# Substitutions in a minibinder against a lactococcin 972 family bacteriocin

The starting design is a helical minibinder of 72 residues that rests mainly through helices 1 and 3 on its target, a lactococcin 972 family bacteriocin from Lactobacillaceae. All structures and effects on binding described here are computed, not measured in a laboratory.

Target: MNIKKTAIVLLASTSLGISIGSTINQNTAQAFSWHSSAIPTKLQGYWYATANHHQGVGIYRHYIRYSGEKAAHITKWRYAGNHFYKFHYTHSGGFTILLHYFGPHKITMDSFWHSYFR

Starting design: NKEEKEAEKDWSKLLKQYEKIFDEELTEETIKDFIKKAKEYIKKFKKSKDEPIKDVVKFLTNLVKQLEKQLQ

A model of the two together, with the target as the first chain:
């Protein structure tokens, strides 16, 4: 088996986004570690839904709230490469929220078909 | 419409496969299989005018380039 996993992960994670400063292997998951710290500042704020500008999603230090819904308390987040971020929340039943950061004016939540802007 | 539903379904499968590459110990063979399937998606939908489909095609095109570079 080819063991180029570290190089592939580094390439995938640095292509359009955050640089990983160290080698990743099975015993060291620094680039894809879960963090209990605040959600990255660049993601924070209120984003309007492209499909309905009266709706949106607020992303804050430790919670994410879709308009009309209760806030989801975010217990941990991780960078998942290629500008993807995953969020784990209380009482999730094992599900996570998936965000793709296209840039300062566009994200998607769970699907590229669910875009938001600011 | 049919194109949009098919593209979203196919993308969901590719995304799950992509996540496995980074969450589990994978081999050169599984990376090559992902590349093959990603290229099939790109070819199938590259002429689409639907913005989410164009976003997926652009993302996959860049990702395939990077993965191929690492695999030689």
């Amino acid at each position: 088996m080819n063991i180029k996993k570290t190089a592939i992960v580094l390439l995938a994670s640095t292509s359009l986004g955050i640089s990983i400063g160290s080698t990743i292997n099975q015993n060291t998951a620094q680039a894809f570690s879960w963090h209990s710290s605040a959600i990255p500042t660049k993601l924070q704020g209120y984003w309007y839904a492209t499909a309905n500008h009266h709706q949106g999603v607020g992303i804050y230090r430790h919670y994410i709230r879709y308009s009309g819904e209760k806030a989801a308390h975010i217990t941990k987040w991780r960078y998942a490469g290629n500008h993807f971020y995953k969020f784990h929340y209380t009482h999730s039943g094992g599900f996570t929220i998936l965000l793709h950061y296209f840039g300062p004016h566009k994200i998607t939540m769970d699907s590229f078909w669910h875009s938001y802007f600011r | 419409n049919k194109e949009e539903k098919e593209a979203e379904k196919d993308w969901s499968k590719l995304l799950k496969q992509y996540e496995k590459i980074f969450d589990e110990e994978l081999t050169e063979e599984t990376i090559k299989d992902f590349i093959k399937k990603a290229k099939e998606y790109i070819k199938k939908f590259k002429k689409s005018k639907d913005e989410p489909i164009k976003d997926v095609v652009k993302f996959l095109t860049n990702l395939v380039k990077q993965l191929e570079k690492q695999l030689q």

The binder's Glu4, Ala7, Glu8, Trp11, Pro52, Ile53 and Val56 surround the target's Trp113, while its Trp11, Leu15 and Phe59 meet the target's Phe84. Three acidic binder residues, Glu19, Asp23 and Asp55, form salt bridges with the target.

Each mutant is built from, and compared with, the incumbent, the best design so far. All substitutions are in the binder.

## p.Gln66Met

What does p.Gln66Met do in helix 3? The mutant ranks worse and is dropped. Gln66 lies against the target's Leu11, which might seem to suit a nonpolar methionine, yet the mutant cannot be placed reliably. The original contact does not explain why.

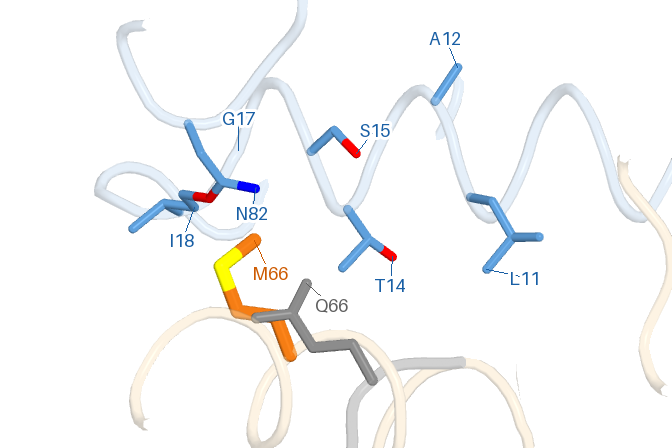
p.Gln66Met (old side chain gray, new orange) with target residues (blue) including Leu11, Thr14 and Asn82. In every panel, a dashed line is a polar contact in that particular model; a bond that most other predictions lack is treated as absent in the text.

## p.Glu8Gln

How does p.Glu8Gln fare in helix 1? It is predicted to be beneficial, and the mutant becomes the incumbent. Glutamine keeps the contact with the target's Trp113 but loses the hydrogen bond to its Ser111. Elsewhere, binder Phe22 leaves target Val9, and binder Asp23 loses its salt bridge to target Lys86. These losses do not explain the gain, though a neutral amide may sit more comfortably beside the tryptophan ring.

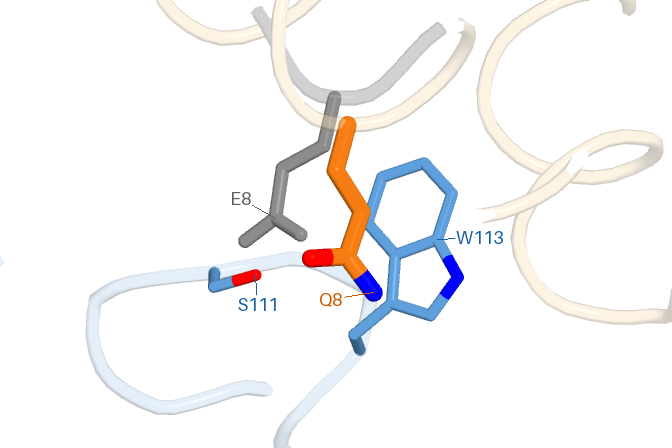
p.Glu8Gln with the target's Ser111 and Trp113.

## p.Tyr41Gln

What follows from p.Tyr41Gln in helix 2? Predicted binding is far weaker, so tyrosine stays. Tyr41 only grazes the target's Trp113, yet the mutant has no dependable binding pose. The ring may support the binder's own fold.

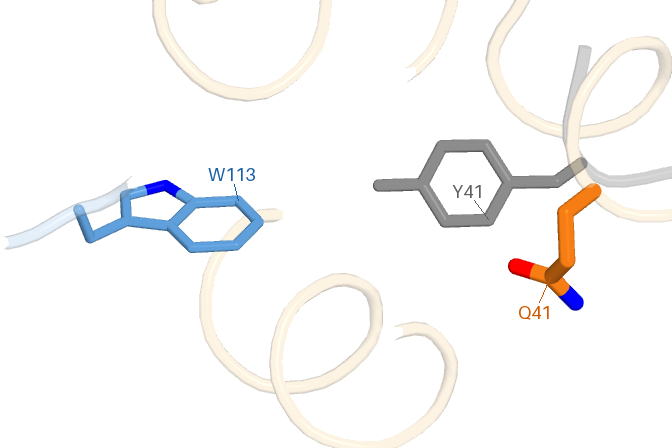
p.Tyr41Gln with the target's Trp113.

## p.Gln8Met

How does p.Gln8Met compare in helix 1? It ranks worse, and glutamine is kept. Both side chains rest on the target's Trp113, so contacts do not separate them. Of the three residues tried here, the polar but uncharged one appears to fit best.

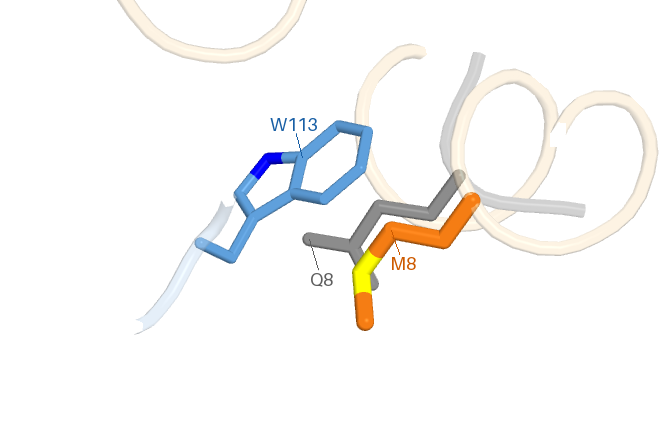
p.Gln8Met with the target's Trp113.

## p.Leu26Val

What happens with p.Leu26Val, in the loop after helix 1? The mutant is predicted to bind more tightly and takes over as incumbent. Leucine brushes the target's Ile3, Lys4 and Ala7, and valine only the last. However, binder Phe22 now reaches target Gly81, and binder Ile31 reaches target Ala7. The shorter side chain may let its neighbors settle closer.

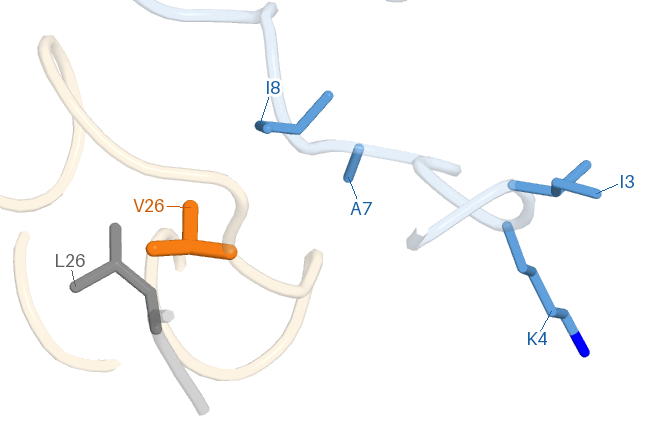
p.Leu26Val with the target's Ile3, Lys4, Ala7 and Ile8.

## p.Glu4Val, p.Tyr18Ser and p.Glu25Ser

What is the joint effect of p.Glu4Val, p.Tyr18Ser and p.Glu25Ser? They are predicted to be strongly deleterious and are discarded. In helix 1, Glu4 hydrogen-bonds to the target's Trp113. Binder Tyr18 lies against the target's Leu11, Asn82 and Phe84, with hydrogen bonds to Asn82 and the backbone of target Ala80 and Gly81. The binder's loop residue Glu25 hardly meets the target.

No reliable pose remains. Serine is too short to replace tyrosine, a plausible cause, although no substitution is tested alone.

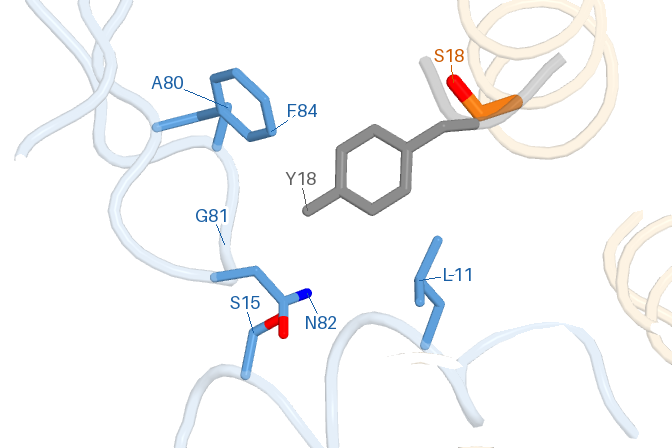
p.Tyr18Ser laid onto the earlier design's pose, with target residues including Ala80, Gly81, Asn82 and Phe84.

## p.Asp55Asn

Where does p.Asp55Asn, in helix 3, rank? Far worse, so the incumbent stands. Asp55 sits against the target's Phe102 and Phe112 and forms a salt bridge with its Lys106. Asparagine is similar in size but neutral, and the mutant's placement becomes uncertain, suggesting that the charge matters.

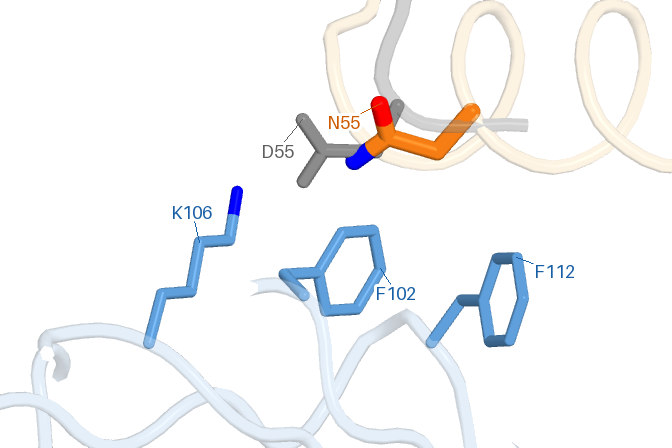
p.Asp55Asn with the target's Phe102, Lys106 and Phe112.

## p.Thr27Ser

What does p.Thr27Ser do in the loop after helix 1? It is predicted to be neutral and is not adopted from this mutant. Neither residue makes a lasting target contact, so the lost methyl group probably matters little.

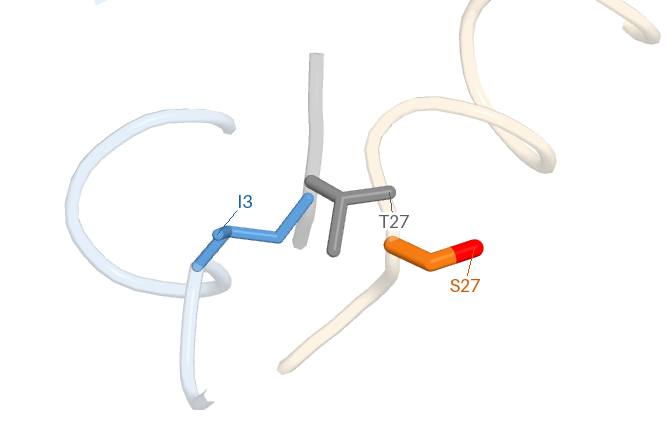
p.Thr27Ser with the target's Ile3.

## p.Asp55Met

How does helix 3 respond to p.Asp55Met? The mutant is predicted to bind far more weakly and is set aside. No trustworthy pose emerges. Methionine could in principle suit the target's Phe102 and Phe112, but it cannot reproduce aspartate's charge pairing with target Lys106.

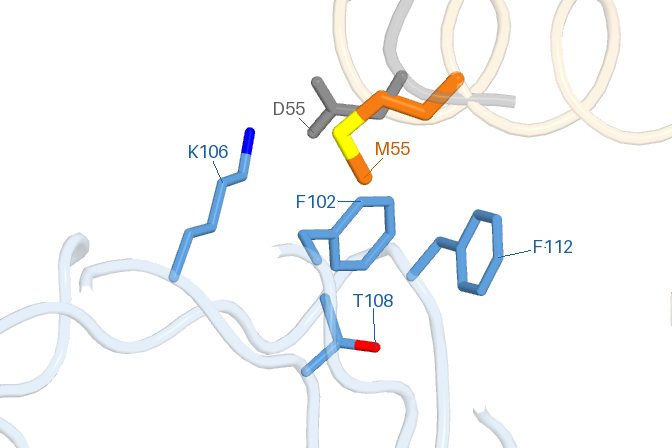
p.Asp55Met with the target's Phe102, Lys106, Thr108 and Phe112.

## p.Val26Phe, p.Val56Phe and p.Gln70Tyr

What comes of combining p.Val26Phe, p.Val56Phe and p.Gln70Tyr? The mutant ranks far worse, and none is kept. The loop's Val26 skims target Ala7. In helix 3, Val56 fits against target Phe112 and Trp113, and Gln70 against target Leu10 and Ile20. With three added rings, the binder has no settled position. Crowding at position 56 is possible, but the effects cannot be separated.

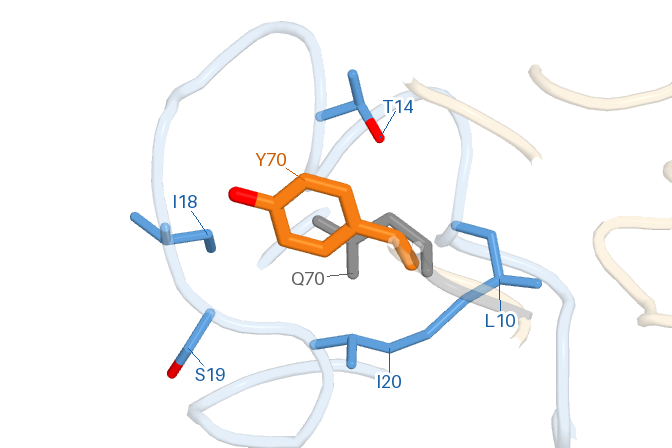
p.Gln70Tyr laid onto the earlier design's pose, with target residues including Leu10, Thr14 and Ile20.

## p.Glu19Leu, p.Phe22Val and p.Thr27Ser

How do p.Glu19Leu, p.Phe22Val and p.Thr27Ser fare together? The mutant ranks better, and all three pass into the incumbent. In helix 1, Leu19 trades glutamate's salt bridge with target Lys86 for faint contact with target Ala80 and Leu98. Val22 keeps phenylalanine's contacts with the target's Phe32 and Ala80 but not its Leu11, Arg78 and Gly81. Loop position 27 still has no stable partner.

The pose shifts, parting binder Ile31 from target Ala7 and binder Gln66 from target Thr14. The contacts offer no clear explanation. Since p.Thr27Ser alone is predicted to be neutral, the helix 1 pair probably contributes, perhaps by reseating the helix.

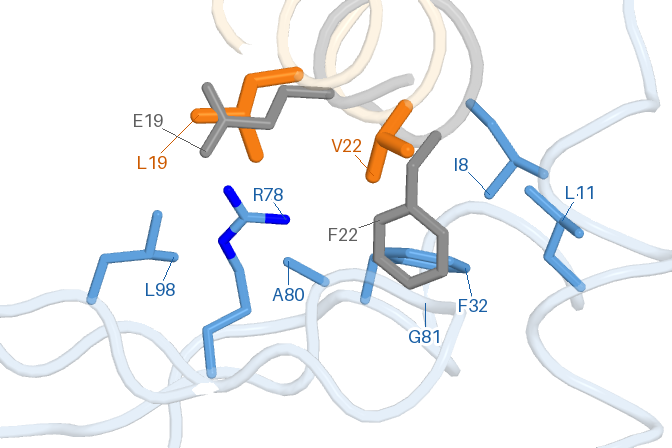
p.Phe22Val and p.Glu19Leu with target residues including Phe32, Arg78, Ala80 and Leu98.

## p.Val22Trp, p.Glu24Thr and p.Val56Leu

What about p.Val22Trp, p.Glu24Thr and p.Val56Leu? Much weaker binding is predicted, and the incumbent remains. Val22 contacts the target's Phe32 and Ala80, and Val56 its Phe112 and Trp113, while Glu24 in the binder's loop has no regular partner. The mutant cannot be positioned with confidence. Enlarging either valine may crowd the interface.

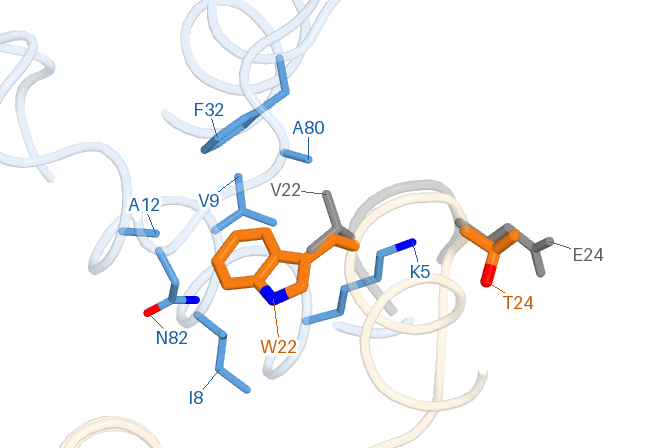
p.Val22Trp and p.Glu24Thr with target residues including Ile8, Phe32 and Ala80.

## p.Asp50Ser

What is the effect of p.Asp50Ser, in the loop before helix 3? The mutant ranks about the same and is not carried forward. Aspartate's glancing contact with the target's Trp113 disappears. The pose also shifts, so binder Glu4 no longer rests on that tryptophan, nor binder Val22 on target Phe32. The interface seems to tolerate this rearrangement.

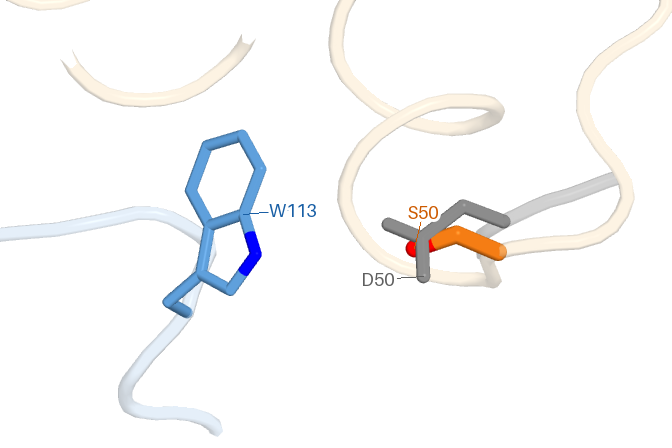
p.Asp50Ser with the target's Trp113.

## p.Ala7Ile, p.Val26Gln and p.Gln66Tyr

Where do p.Ala7Ile, p.Val26Gln and p.Gln66Tyr leave the design? It ranks far worse, and all three are dropped. Ala7 in helix 1 lies against the target's Trp113. The loop's Val26 just reaches target Lys5, and Gln66 in helix 3 brushes target Leu10, Leu11 and Asn82. The mutant's pose is unresolved. Isoleucine may be too bulky beside the tryptophan, but either other substitution could contribute.

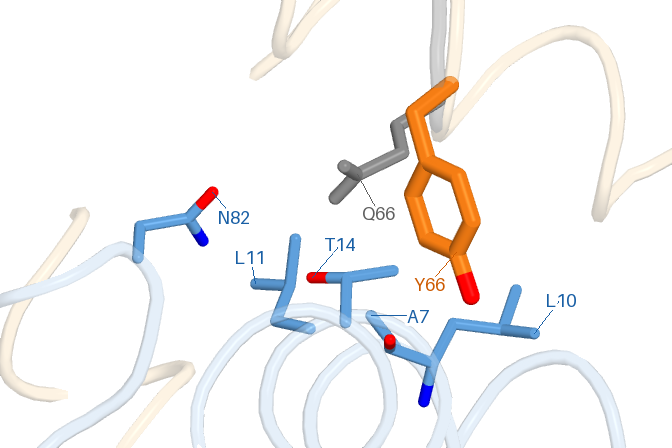
p.Gln66Tyr laid onto the earlier design's pose, with target residues including Leu10, Leu11 and Asn82.

## p.Leu15Phe, p.Asp55Asn and p.Gln66Ser

What results from p.Leu15Phe, p.Asp55Asn and p.Gln66Ser? The combination is predicted to be highly deleterious and is not kept. Leu15 in helix 1 nestles against the target's Phe84 and Leu98, binder Asp55 pairs with target Lys106, and binder Gln66 makes only light contact. The mutant has no reliable placement. Because p.Asp55Asn alone ranks far worse in an earlier incumbent, the lost charge could be enough.

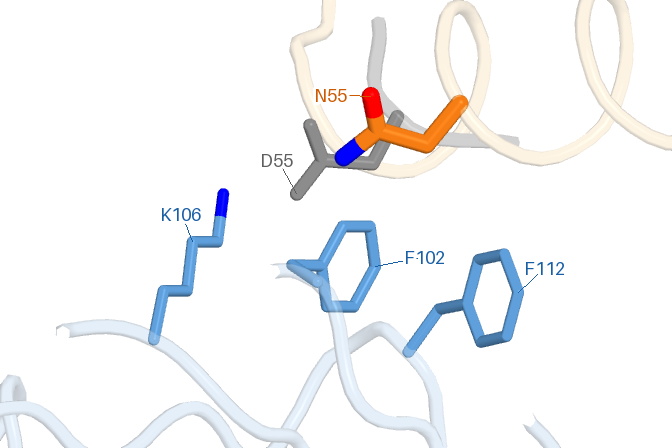
p.Asp55Asn with the target's Phe102, Lys106 and Phe112.

## p.Asp55Leu

How does p.Asp55Leu fare in helix 3? The mutant is predicted to bind far more weakly, so aspartate stays. Leucine preserves the contacts with the target's Phe102 and Phe112 but loses the salt bridge to its Lys106. Together with the asparagine and methionine results, this suggests that neither shape nor nonpolar contact replaces the negative charge.

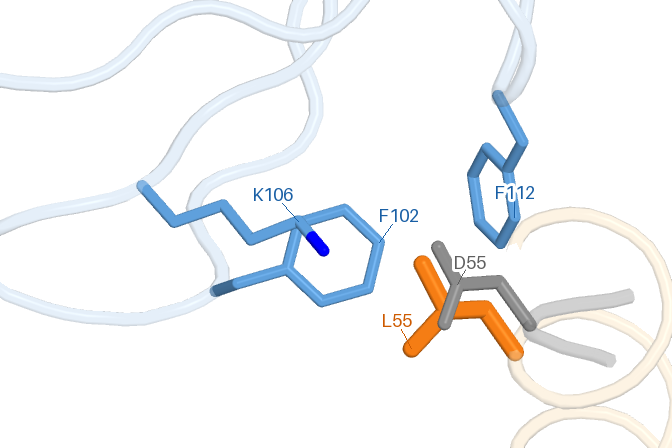
p.Asp55Leu with the target's Phe102, Lys106 and Phe112.

## The final design and what the target wants

The best design of the series carries p.Glu8Gln, p.Glu19Leu, p.Phe22Val, p.Leu26Val and p.Thr27Ser. It ranks far better than the start, and its interface is predicted with confidence.

Final design: NKEEKEAQKDWSKLLKQYLKIVDEEVSEETIKDFIKKAKEYIKKFKKSKDEPIKDVVKFLTNLVKQLEKQLQ

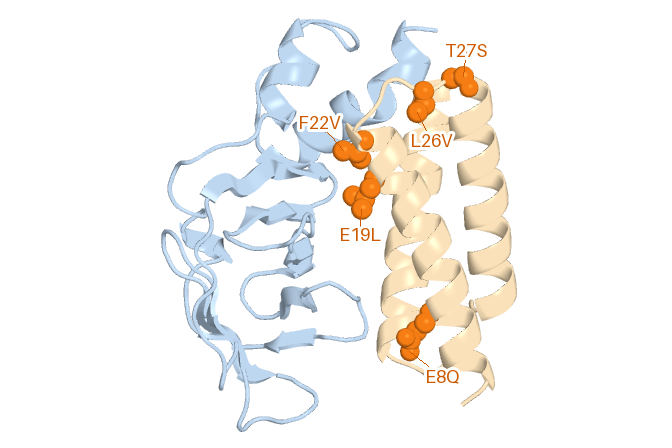
The final complex, with the target pale blue, the binder pale orange and side chains that differ from the start as orange spheres.

The predictions most clearly favor aspartate at binder position 55, opposite the target's Lys106. Around the target's Phe112 and Trp113, they favor a largely nonpolar cradle of binder Ala7, Trp11, Pro52, Ile53 and Val56, edged by a hydrogen bond from Glu4 and a neutral, polar glutamine at position 8.

Binder Leu15, Tyr18 and Phe59 cover the target's Phe84, with Tyr18 adding hydrogen bonds, and binder Asp23 pairs with target Arg78 and Lys86 in the final model. None of these four binder positions is varied alone. The predictions also favor compact valine at binder position 26, Leu19 and Val22 in combination, and keeping Tyr41.

They disfavor removing the charge at position 55 and placing methionine at 8 or 66. Less certainly, since the evidence comes from combined substitutions, they disfavor shortening Tyr18 or adding bulk at 7, 22, 26 or 56.